# Tuning an antibody Fv against a PIN domain protein

The target is a PIN domain-containing protein from Rhodobacterales.

Target sequence: MKAVLDACVLYPTVLREILQGAAAAGLYDPVFSERILREWVLATAKLGADAPATAVGEAATLRAAFPRALTRERPEIEARLLLPDPNDVHVLATAIASGADAIVTFNAQDFPGHVLAAEGIARKPEILFRPPDEGL

Starting Fv, numbered sequentially along each chain: VH: DVHLQESGPGLVKPSQSLSLTCYVTGYSIIYIDSLTWIRQFPGNKLEWMGYINLDGGTTYNPSLKNRISITRDTSKNQFFLKLNSVTAEDTASYYCAAQTSDGYYDNYYWGQGTTLTVSS VL: QIVLTQSPAIMSASPGEKVTLTCSASSTVNSPFLYWYQQKPGSSPKLWIYSASKLESGVPARFSGSGSGTSYSLTISSLEAEDGASYFCHQIKGKISTFGGGTKLEIK

Folding the sequences together gives this model.
């Protein structure tokens, strides 16, 4: 399975390390863009003045660990897409450009299933690494 | 199936805080992608209040942003709505609605609703 | 914030009639995120139409949706008694969700 990692799932350190470990174990192939990494880094500013510099180093480590995961930004794909928040369109465009099977994100409301399904893309929460708890 | 039931005090005095609980059964809330609060006024008008995502991130209706808080407690399998400084205009039926995914499509489950009256 | 106007608030029609309900937006709405809900008395709203024109599972084929930009409609090609309900349009833009005031459809 090839899956785009949204910035919101890279931001929490514990989740990022779980997702990295699963990718290193061959459970899925991660995908991201420079804009996704930049959004992650910028989001850390609210943690303190030094947090973005730490996040730059962490992003560099992520690039080095998964050199094939980096996907070029595709403005021509973005131009045809529509989401509830236009600032999320680049994530969907990255999924389309890379031939990803899924997007891993917490932002369910911003990635409506009927829009993603039209592109053959699933939305996956971080629960990829937990057993489903169905209807008990 | 996800079952949702709202619960609250039924009556709140003006200037106090309204607190509601969304009880979830048959499903662990750690797998609920988002939980939305909606209210319906006398006269049937619907108002979207806000939602909480799986990571705890919230988005609120700008008309409520200084008064509203949506939270959850995974150990209790519950979601919460708090609305401060209520007036008679906050009298409504309150619904919680859960969003889940089956891979490609979203599924939405609505609670039965609970009526809350703001009166002296 | 986008205002959705549904007028009139109450509409009456007889079984077999074609009924069209309208929803006007104060500014452009994105059709993929334009929805219609049906609500019967005593029940929570149910998603009826999504993406302006696509029927939710279980919705009878006599229902259809259309429109773009600021003007949307829900049409019932031949009214059935069971279609008496309130109908609400709903849109999402910029993460903000708004509902129309609803039209109560009464069966004569």
């Amino acid at each position: 399975m090839k899956a785009v990692l949204d910035a919101c799932v890279l931001y929490p350190t514990v989740l990022r390390e779980i997702l990295q470990g699963a990718a290193a174990a061959g459970l899925y192939d991660p995908v991201f863009s420079e804009r996704i990494l930049r959004e992650w880094v910028l989001a850390t500013a609210k943690l303190g003045a030094d947090a973005p510099a730490t996040a730059v180093g962490e992003a560099a480590t992520l690039r080095a660990a998964f050199p094939r995961a980096l996907t070029r930004e595709r403005p021509e794909i973005e131009a045809r897409l529509l989401l509830p928040d236009p600032n999320d369109v680049h994530v969907l465009a990255t999924a389309i450009a890379s031939g990803a099977d899924a997007i891993v994100t917490f932002n369910a409301q911003d990635f409506p299933g009927h829009v993603l399904a039209a592109e053959g893309i699933a939305r996956k929460p971080e629960i990829l690494f937990r057993p489903p708890d169905e209807g008990l | 199936d996800v079952h949702l039931q709202e619960s609250g005090p039924g009556l709140v005095k003006p200037s106090q805080s309204l607190s509601l609980t969304c009880y979830v059964t048959g499903y662990s809330i750690i797998y609920i992608d988002s939980l939305t609060w909606i209210r319906q006024f006398p006269g049937n008008k619907l108002e979207w209040m806000g939602y909480i995502n799986l990571d705890g991130g919230t988005t609120y209706n700008p008309s409520l942003k200084n008064r509203i808080s949506i939270t959850r407690d995974t150990s209790k399998n519950q979601f919460f709505l708090k609305l401060n400084s209520v007036t008679a205009e906050d009298t409504a039926s309150y619904y919680c609605a859960a969003q889940t995914s089956d891979g490609y499509y979203d599924n939405y489950y609505w609670g039965q609703g609970t009526t809350l009256t703001v009166s002296s | 914030q986008i205002v959705l106007t549904q007028s009139p608030a109450i509409m009456s029609a007889s079984p077999g009639e074609k009924v069209t309900l309208t929803c006007s937006a104060s500014s452009t709405v994105n059709s993929p995120f334009l929805y219609w809900y049906q609500q019967k008395p005593g029940s929570s709203p149910k998603l009826w139409i999504y993406s302006a024109s696509k029927l939710e599972s279980g919705v009878p084929a006599r229902f259809s949706g259309s429109g773009s930009g600021t003007s949307y409609s829900l049409t019932i090609s031949s009214l059935e008694a069971e279609d008496g309900a309130s109908y609400f349009c709903h849109q999402i833009k910029g993460k903000i969700s708004t509902f129309g005031g609803g039209t109560k459809l009464e069966i004569k």

Nothing here is measured in the laboratory: structures and binding effects alike are computational predictions.

## The VL loops around target Pro84

Q: VL Phe33, in CDR-L1, rests against target Leu82, Leu83, Pro84, Pro112 and Val115. Up, down or flat: binding after VL F33L?

A: Up, by prediction, so this variant becomes the parent sequence. Of those target partners, the leucine keeps only Leu83 and Pro84. Elsewhere, VH Tyr104 loses target Gly120, and VL Lys95 loses its salt bridge to target Asp85. A smaller hydrophobic side chain may fit this loop more easily, but the contacts alone do not explain the gain.

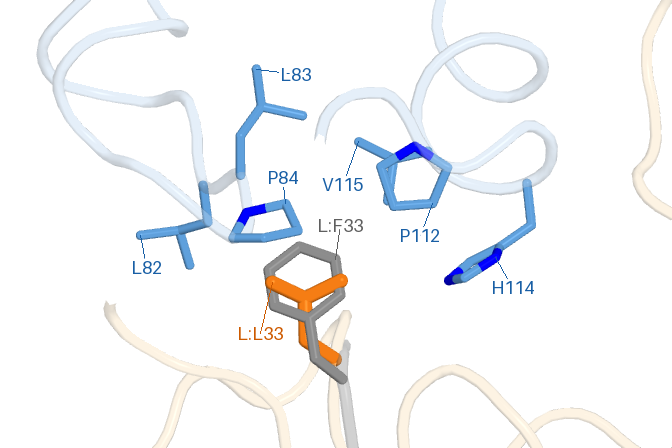
VL F33L, with the old side chain in gray, the new one in orange, and target Leu82, Leu83, Pro84, Pro112, His114 and Val115 in blue. Dashes in these pictures mark polar contacts in a single prediction; the text counts only contacts that most of the models share.

Q: In CDR-L3, VL Lys93 grazes target Pro84, and VL Gly94 shares a backbone hydrogen bond with it. Is VL K93E + VL G94L worth synthesizing for tighter binding?

A: Probably not; predicted binding looks unchanged, and the parent sequence stays. Both interactions survive, and the leucine adds target Pro86, while VH Tyr105 slips off target Ala117. A bond between backbones needs no particular side chain, which may explain the tolerance.

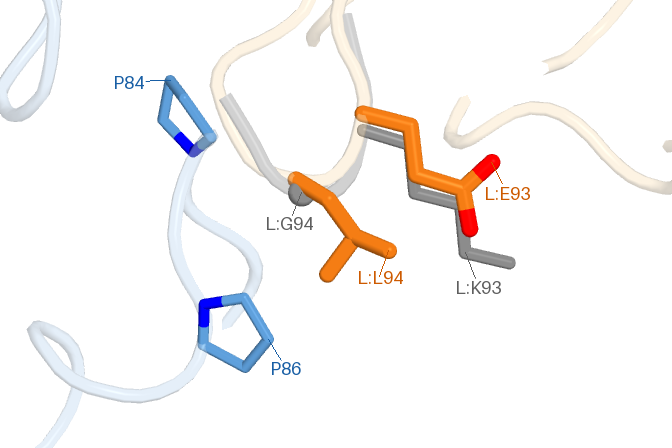
VL K93E + VL G94L beside target Pro84 and Pro86.

## Target Phe106, His114 and the stretch around Glu126

Q: VH Leu54, in CDR-H2, lies against target Phe106 and Pro125, and VL Tyr35, in CDR-L1, against target His114. Does VH L54Y + VL Y35K improve complementarity at the interface?

A: No, predicted binding worsens greatly, and both changes are dropped. The variant cannot be placed reliably on the target, so its contacts are unknown. Tyrosine may crowd the leucine's site, or lysine may poorly replace an aromatic ring beside histidine; this round cannot separate the two.

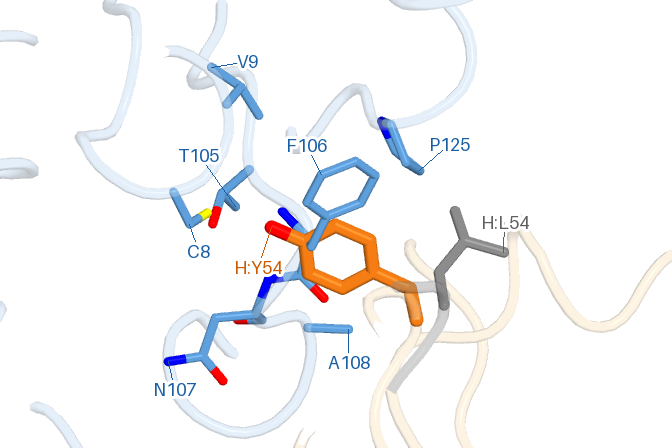
VH L54Y, laid onto the parent's pose, near target Phe106, Asn107 and Pro125.

Q: In the parent sequence, neither VH Tyr31 nor VH Leu35, both in CDR-H1, touches the target consistently. So if I introduce VH Y31F + VH L35I, does binding go down?

A: No, it is predicted to go up, and both changes join the parent sequence. VH Phe31 brushes target Glu126 and Arg130, while VH Ile35 makes no lasting contact. Removing a hydroxyl or moving a side-chain branch might settle the loop, but such light contacts explain little, and neither change can take the credit alone.

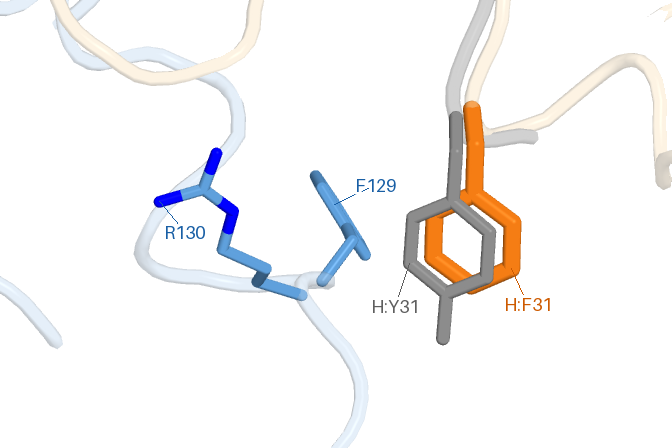
VH Y31F near target Phe129 and Arg130.

Q: VH Leu54 now leans on target Phe106, and VL Asn30, in CDR-L1, on target Leu82. What happens to binding when the Fv carries VH L54R + VL N30G?

A: Predicted binding improves, and both changes are carried forward. VH Arg54 lies along target Pro125 and Ile127 and forms a salt bridge with Glu126. VL Gly30 only skims target Leu82, which VL Leu33 now reaches. Arginine plausibly suits a site where nonpolar residues flank an acid, given its long stem and positive tip, though the glycine may contribute too.

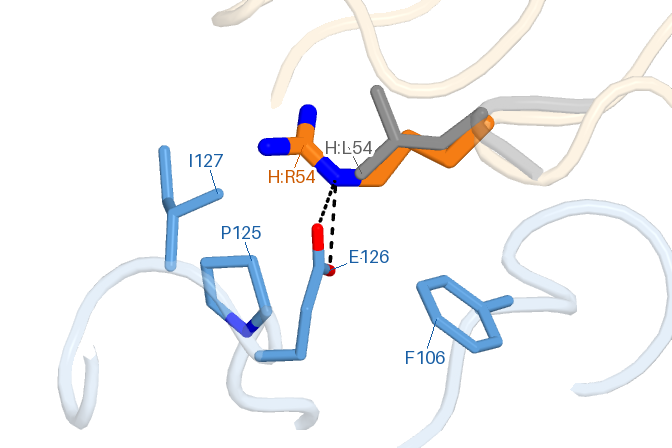
VH L54R with target Phe106, Pro125, Glu126 and Ile127.

## The CDR3 loops and their surroundings

Q: VH Tyr104, in CDR-H3, covers target Ala117, Gly120, Ile121 and Ala122. VL Lys95, in CDR-L3, has a backbone hydrogen bond to target Pro84, contact with Asp85 and a salt bridge to Asp110. Up, down or flat: binding after VH Y104E + VL K95P?

A: Down in the prediction, so the parent sequence stands. The glutamate merely grazes target Gly113, the proline keeps only target Asp85, and VH Arg54 loses target Ile127. Either change could hurt: a carboxylate is ill suited to a nonpolar patch, and proline has neither a charge nor a backbone NH to donate.

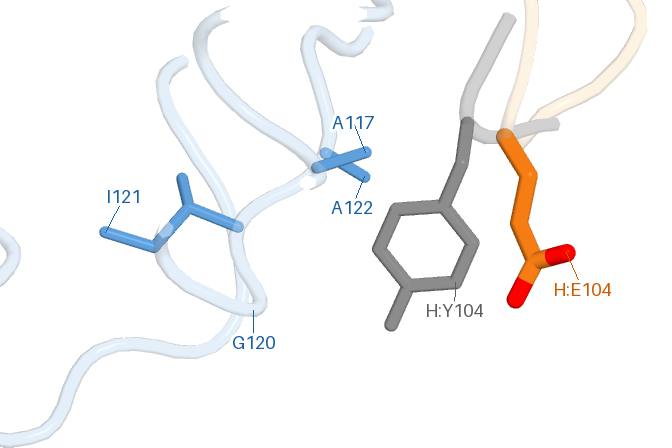
VH Y104E with target Ala117, Gly120, Ile121 and Ala122.

Q: VL Glu56, in CDR-L2, has no regular partner on the target. Is VL E56A worth synthesizing if my goal is tighter binding?

A: Probably not; computed binding is about the same, and the change is not kept. Alanine finds no partner either, so this position is likely too remote for its charge to matter.

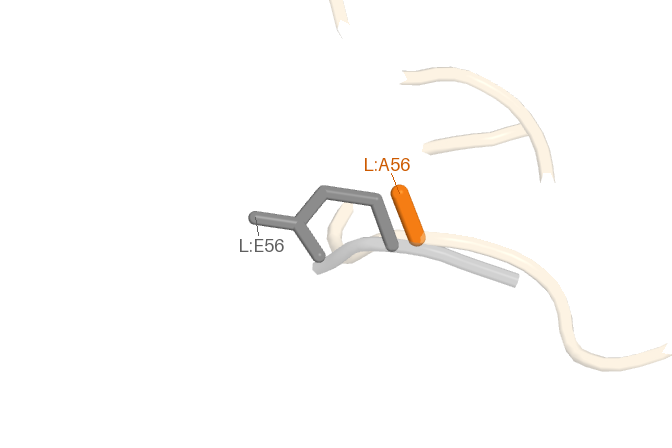
VL E56A, with no target residue close enough to be drawn.

Q: VH Asp106, in CDR-H3, hydrogen-bonds to the backbone of target Gly113 and forms a salt bridge with target Arg123. VL Ile92, in CDR-L3, touches target Pro84. Does VH D106Q + VL I92F improve complementarity?

A: No, predicted binding worsens sharply, and the pair is discarded. The glutamine still touches target Gly113 but makes neither polar interaction. VL Phe92 meets target Pro84 and Gln109, and VL Lys95 settles against target Pro84, yet VH Gln99 loses its hold on target Ala108 and VH Arg54 loses target Ile127. The missing charge pair is a likely cause, although the bulkier phenylalanine may also disturb the fit.

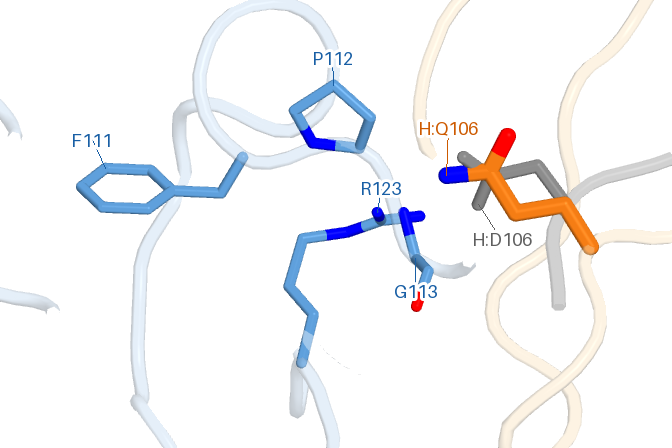
VH D106Q with target Phe111, Pro112, Gly113 and Arg123.

Q: VH Tyr104 spans the target patch from Ala117 to Ala122, and VL Leu33 sits against target Leu82, Leu83 and Pro84. So if I introduce VH Y104V + VL L33A, does binding go down?

A: Yes, it is predicted to drop steeply, and the parent sequence is retained. Valine just reaches target Gly113 and Ala117, and alanine holds no stable contact. VH Ser34 also stops nestling against target Gln109, and VH Arg54 against target Ile127. Both replacements seem too short for their nonpolar patches, though each one's share of the loss is unknown.

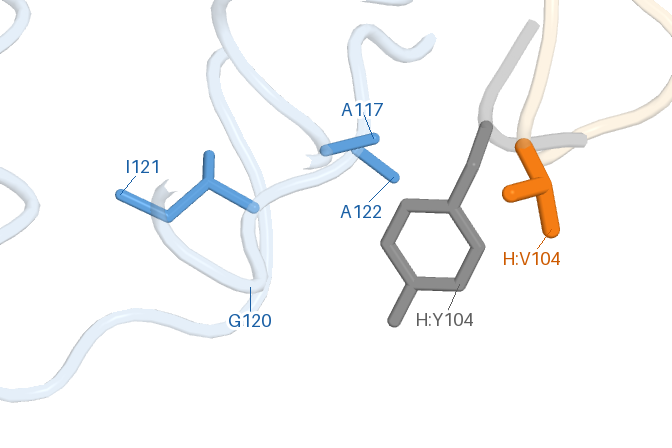
VH Y104V with target Ala117, Gly120, Ile121 and Ala122.

Q: VH Arg54 pairs with target Glu126 between Pro125 and Ile127, while VH Tyr104 covers the patch around target Ile121. What happens to binding with VH R54F + VH Y104Q?

A: Predicted binding deteriorates, so neither change is kept. The phenylalanine touches target Phe106 and Glu126 but cannot form a salt bridge. The polar glutamine finds no lasting partner, and VH Tyr105 loses target His114. Every variant that replaces VH Tyr104 fares worse, suggesting that its ring matters, but each also carries a second change.

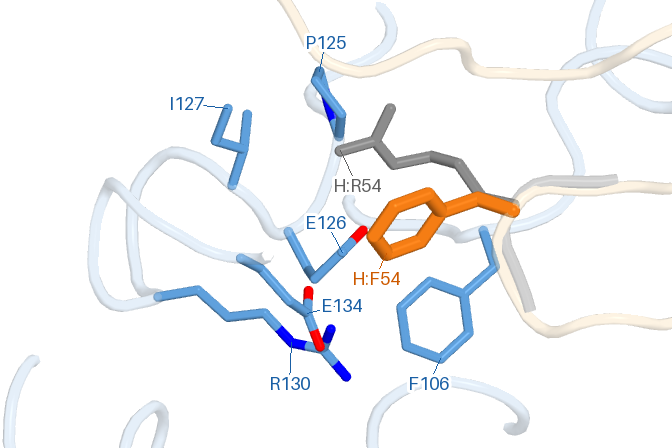
VH R54F near target Phe106, Pro125, Glu126 and Ile127.

Q: Next along CDR-H3, VH Tyr105 rests on target His114 and Ala117. Up, down or flat: binding after VH Y105G?

A: Flat, as modelled, and the parent sequence stays. Glycine gives up both contacts and only brushes target Gly113. The tyrosine's contacts also disappear in rounds that leave it unchanged, so they may be loose and contribute little.

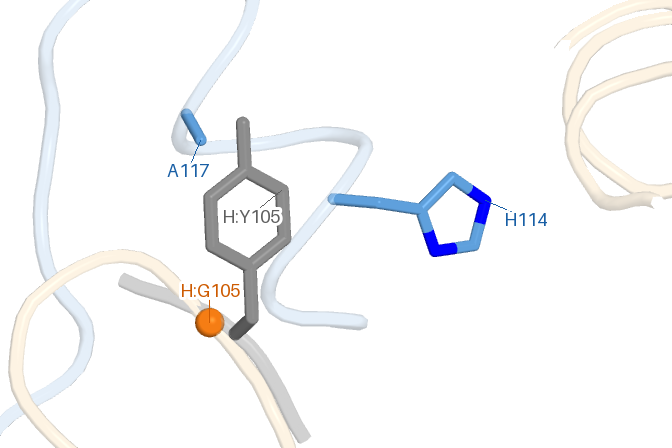
VH Y105G beside target His114 and Ala117.

Q: VL Lys95 bonds to the backbone of target Pro84 and reaches two target acids, Asp85 and Asp110. Is VL K95Y worth synthesizing for tighter binding?

A: No, it is predicted to bind far worse and is set aside. No dependable arrangement of the complex emerges, so new contacts cannot be described. The loss does belong to this single change, presumably because a bulky neutral ring cannot replace a flexible positive side chain among acids.

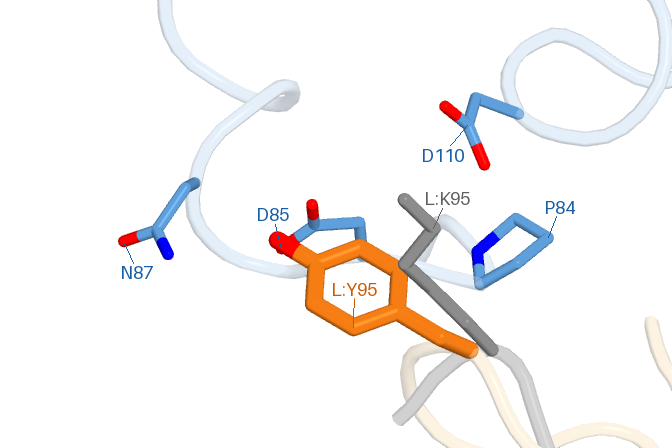
VL K95Y, laid onto the parent's pose, with target Pro84, Asp85, Asn87 and Asp110.

Q: VH Gly103, in CDR-H3, lightly touches target Ala122 and Arg123. VL Pro32, in CDR-L1, lies against target Leu82, and its backbone hydrogen-bonds to target His114. Does VH G103S + VL P32A improve complementarity?

A: No, computed binding worsens, and the parent sequence stands. The serine has no consistent contact, and the alanine keeps the hydrogen bond but loses target Leu82. VH Ser101 gains target Pro125 and VH Asp106 gains hydrogen bonds to target His114, while VH Gln99 loses target Ala108 and VH Arg54 loses target Ile127. Glycine and proline both shape backbones, so replacing either may shift a loop unfavorably.

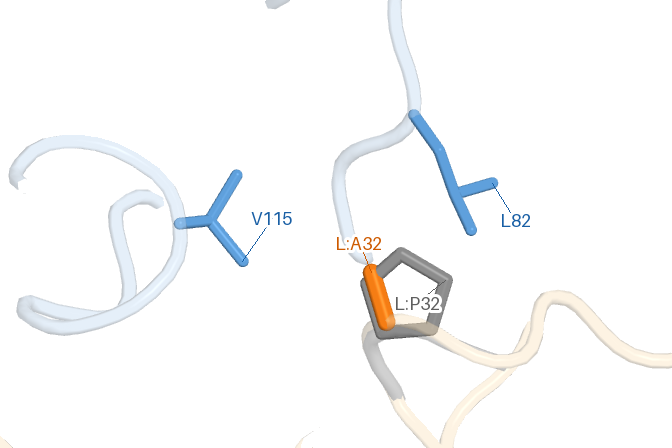
VL P32A near target Leu82 and Val115.

## The VH loops at target Asn107 and Ala108

Q: VH Asp33, in CDR-H1, touches target Ala108 and forms a salt bridge with target Arg123. So if I introduce VH D33E, does binding go down?

A: No, it holds steady in the prediction, and the change is not adopted. The longer acid keeps target Ala108 but loses the salt bridge. That bridge may be dispensable because VH Asp106 also pairs with target Arg123.

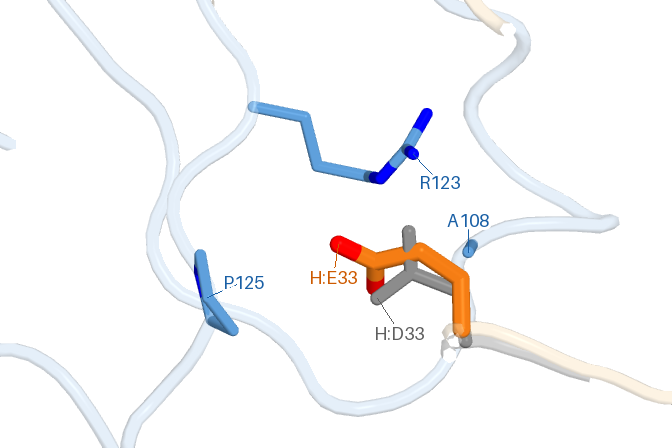
VH D33E with target Ala108, Arg123 and Pro125.

Q: VH Asn53, in CDR-H2, hydrogen-bonds to target Asn107. What happens to binding when the Fv carries VH N53R?

A: It is expected to deteriorate, so the asparagine stays. Arginine still hydrogen-bonds to target Asn107 and presses against it and Phe106, but VH Arg54 loses target Ile127 and VH Tyr105 loses target His114. A second large, positive side chain beside VH Arg54 may disturb more than it adds.

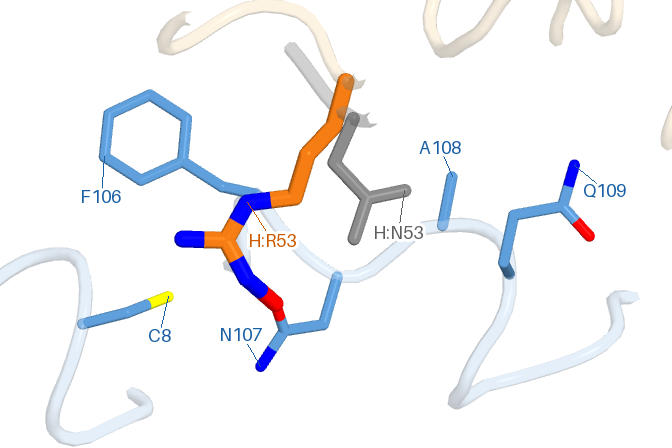
VH N53R near target Phe106, Asn107, Ala108 and Gln109.

## The whole interface

The best design carries VH Y31F + VH L35I + VH L54R + VL N30G + VL F33L. It is predicted to bind far better than the starting Fv, and its interface is modelled with confidence.

Final sequence: VH: DVHLQESGPGLVKPSQSLSLTCYVTGYSIIFIDSITWIRQFPGNKLEWMGYINRDGGTTYNPSLKNRISITRDTSKNQFFLKLNSVTAEDTASYYCAAQTSDGYYDNYYWGQGTTLTVSS VL: QIVLTQSPAIMSASPGEKVTLTCSASSTVGSPLLYWYQQKPGSSPKLWIYSASKLESGVPARFSGSGSGTSYSLTISSLEAEDGASYFCHQIKGKISTFGGGTKLEIK

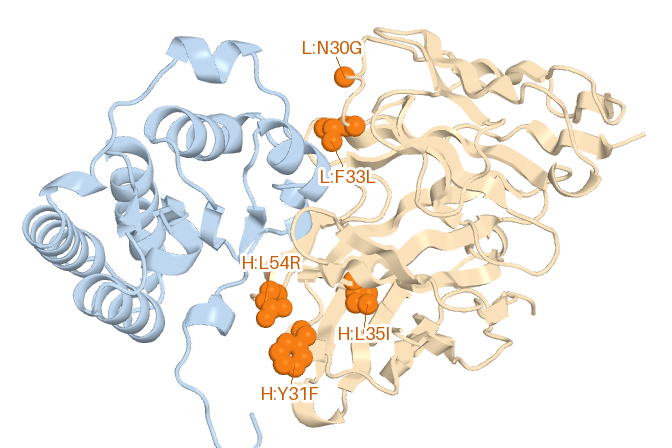
The final complex, with the target in pale blue, the binder in pale orange and side chains that differ from the start as orange spheres.

The predictions favor matched charges: VL Lys95 near target Asp85 and Asp110, VH Asp106 against target Arg123, and VH Arg54 against target Glu126. Only the lysine's importance is shown by a single change.

They also favor nonpolar side chains sized to their patches: a broad ring at VH 104 over target Ala117 to Ala122, and leucine rather than phenylalanine at VL 33. Compact, polar VH Asn53 suits target Asn107. On the evidence of paired changes, VH Phe31, Ile35 and Gly103 and VL Gly30, Pro32, Tyr35 and Ile92 are worth keeping. The hydrogen bonds from VH Ser34 and Thr36 to target Gln109 remain untested.

VH 33 and 105 and VL 56, 93 and 94 tolerate the changes tried, without predicted gain. The predictions argue against removing the charge at VL 95 or VH 106, shrinking VH 104 and VL 33 together, or placing arginine at VH 53.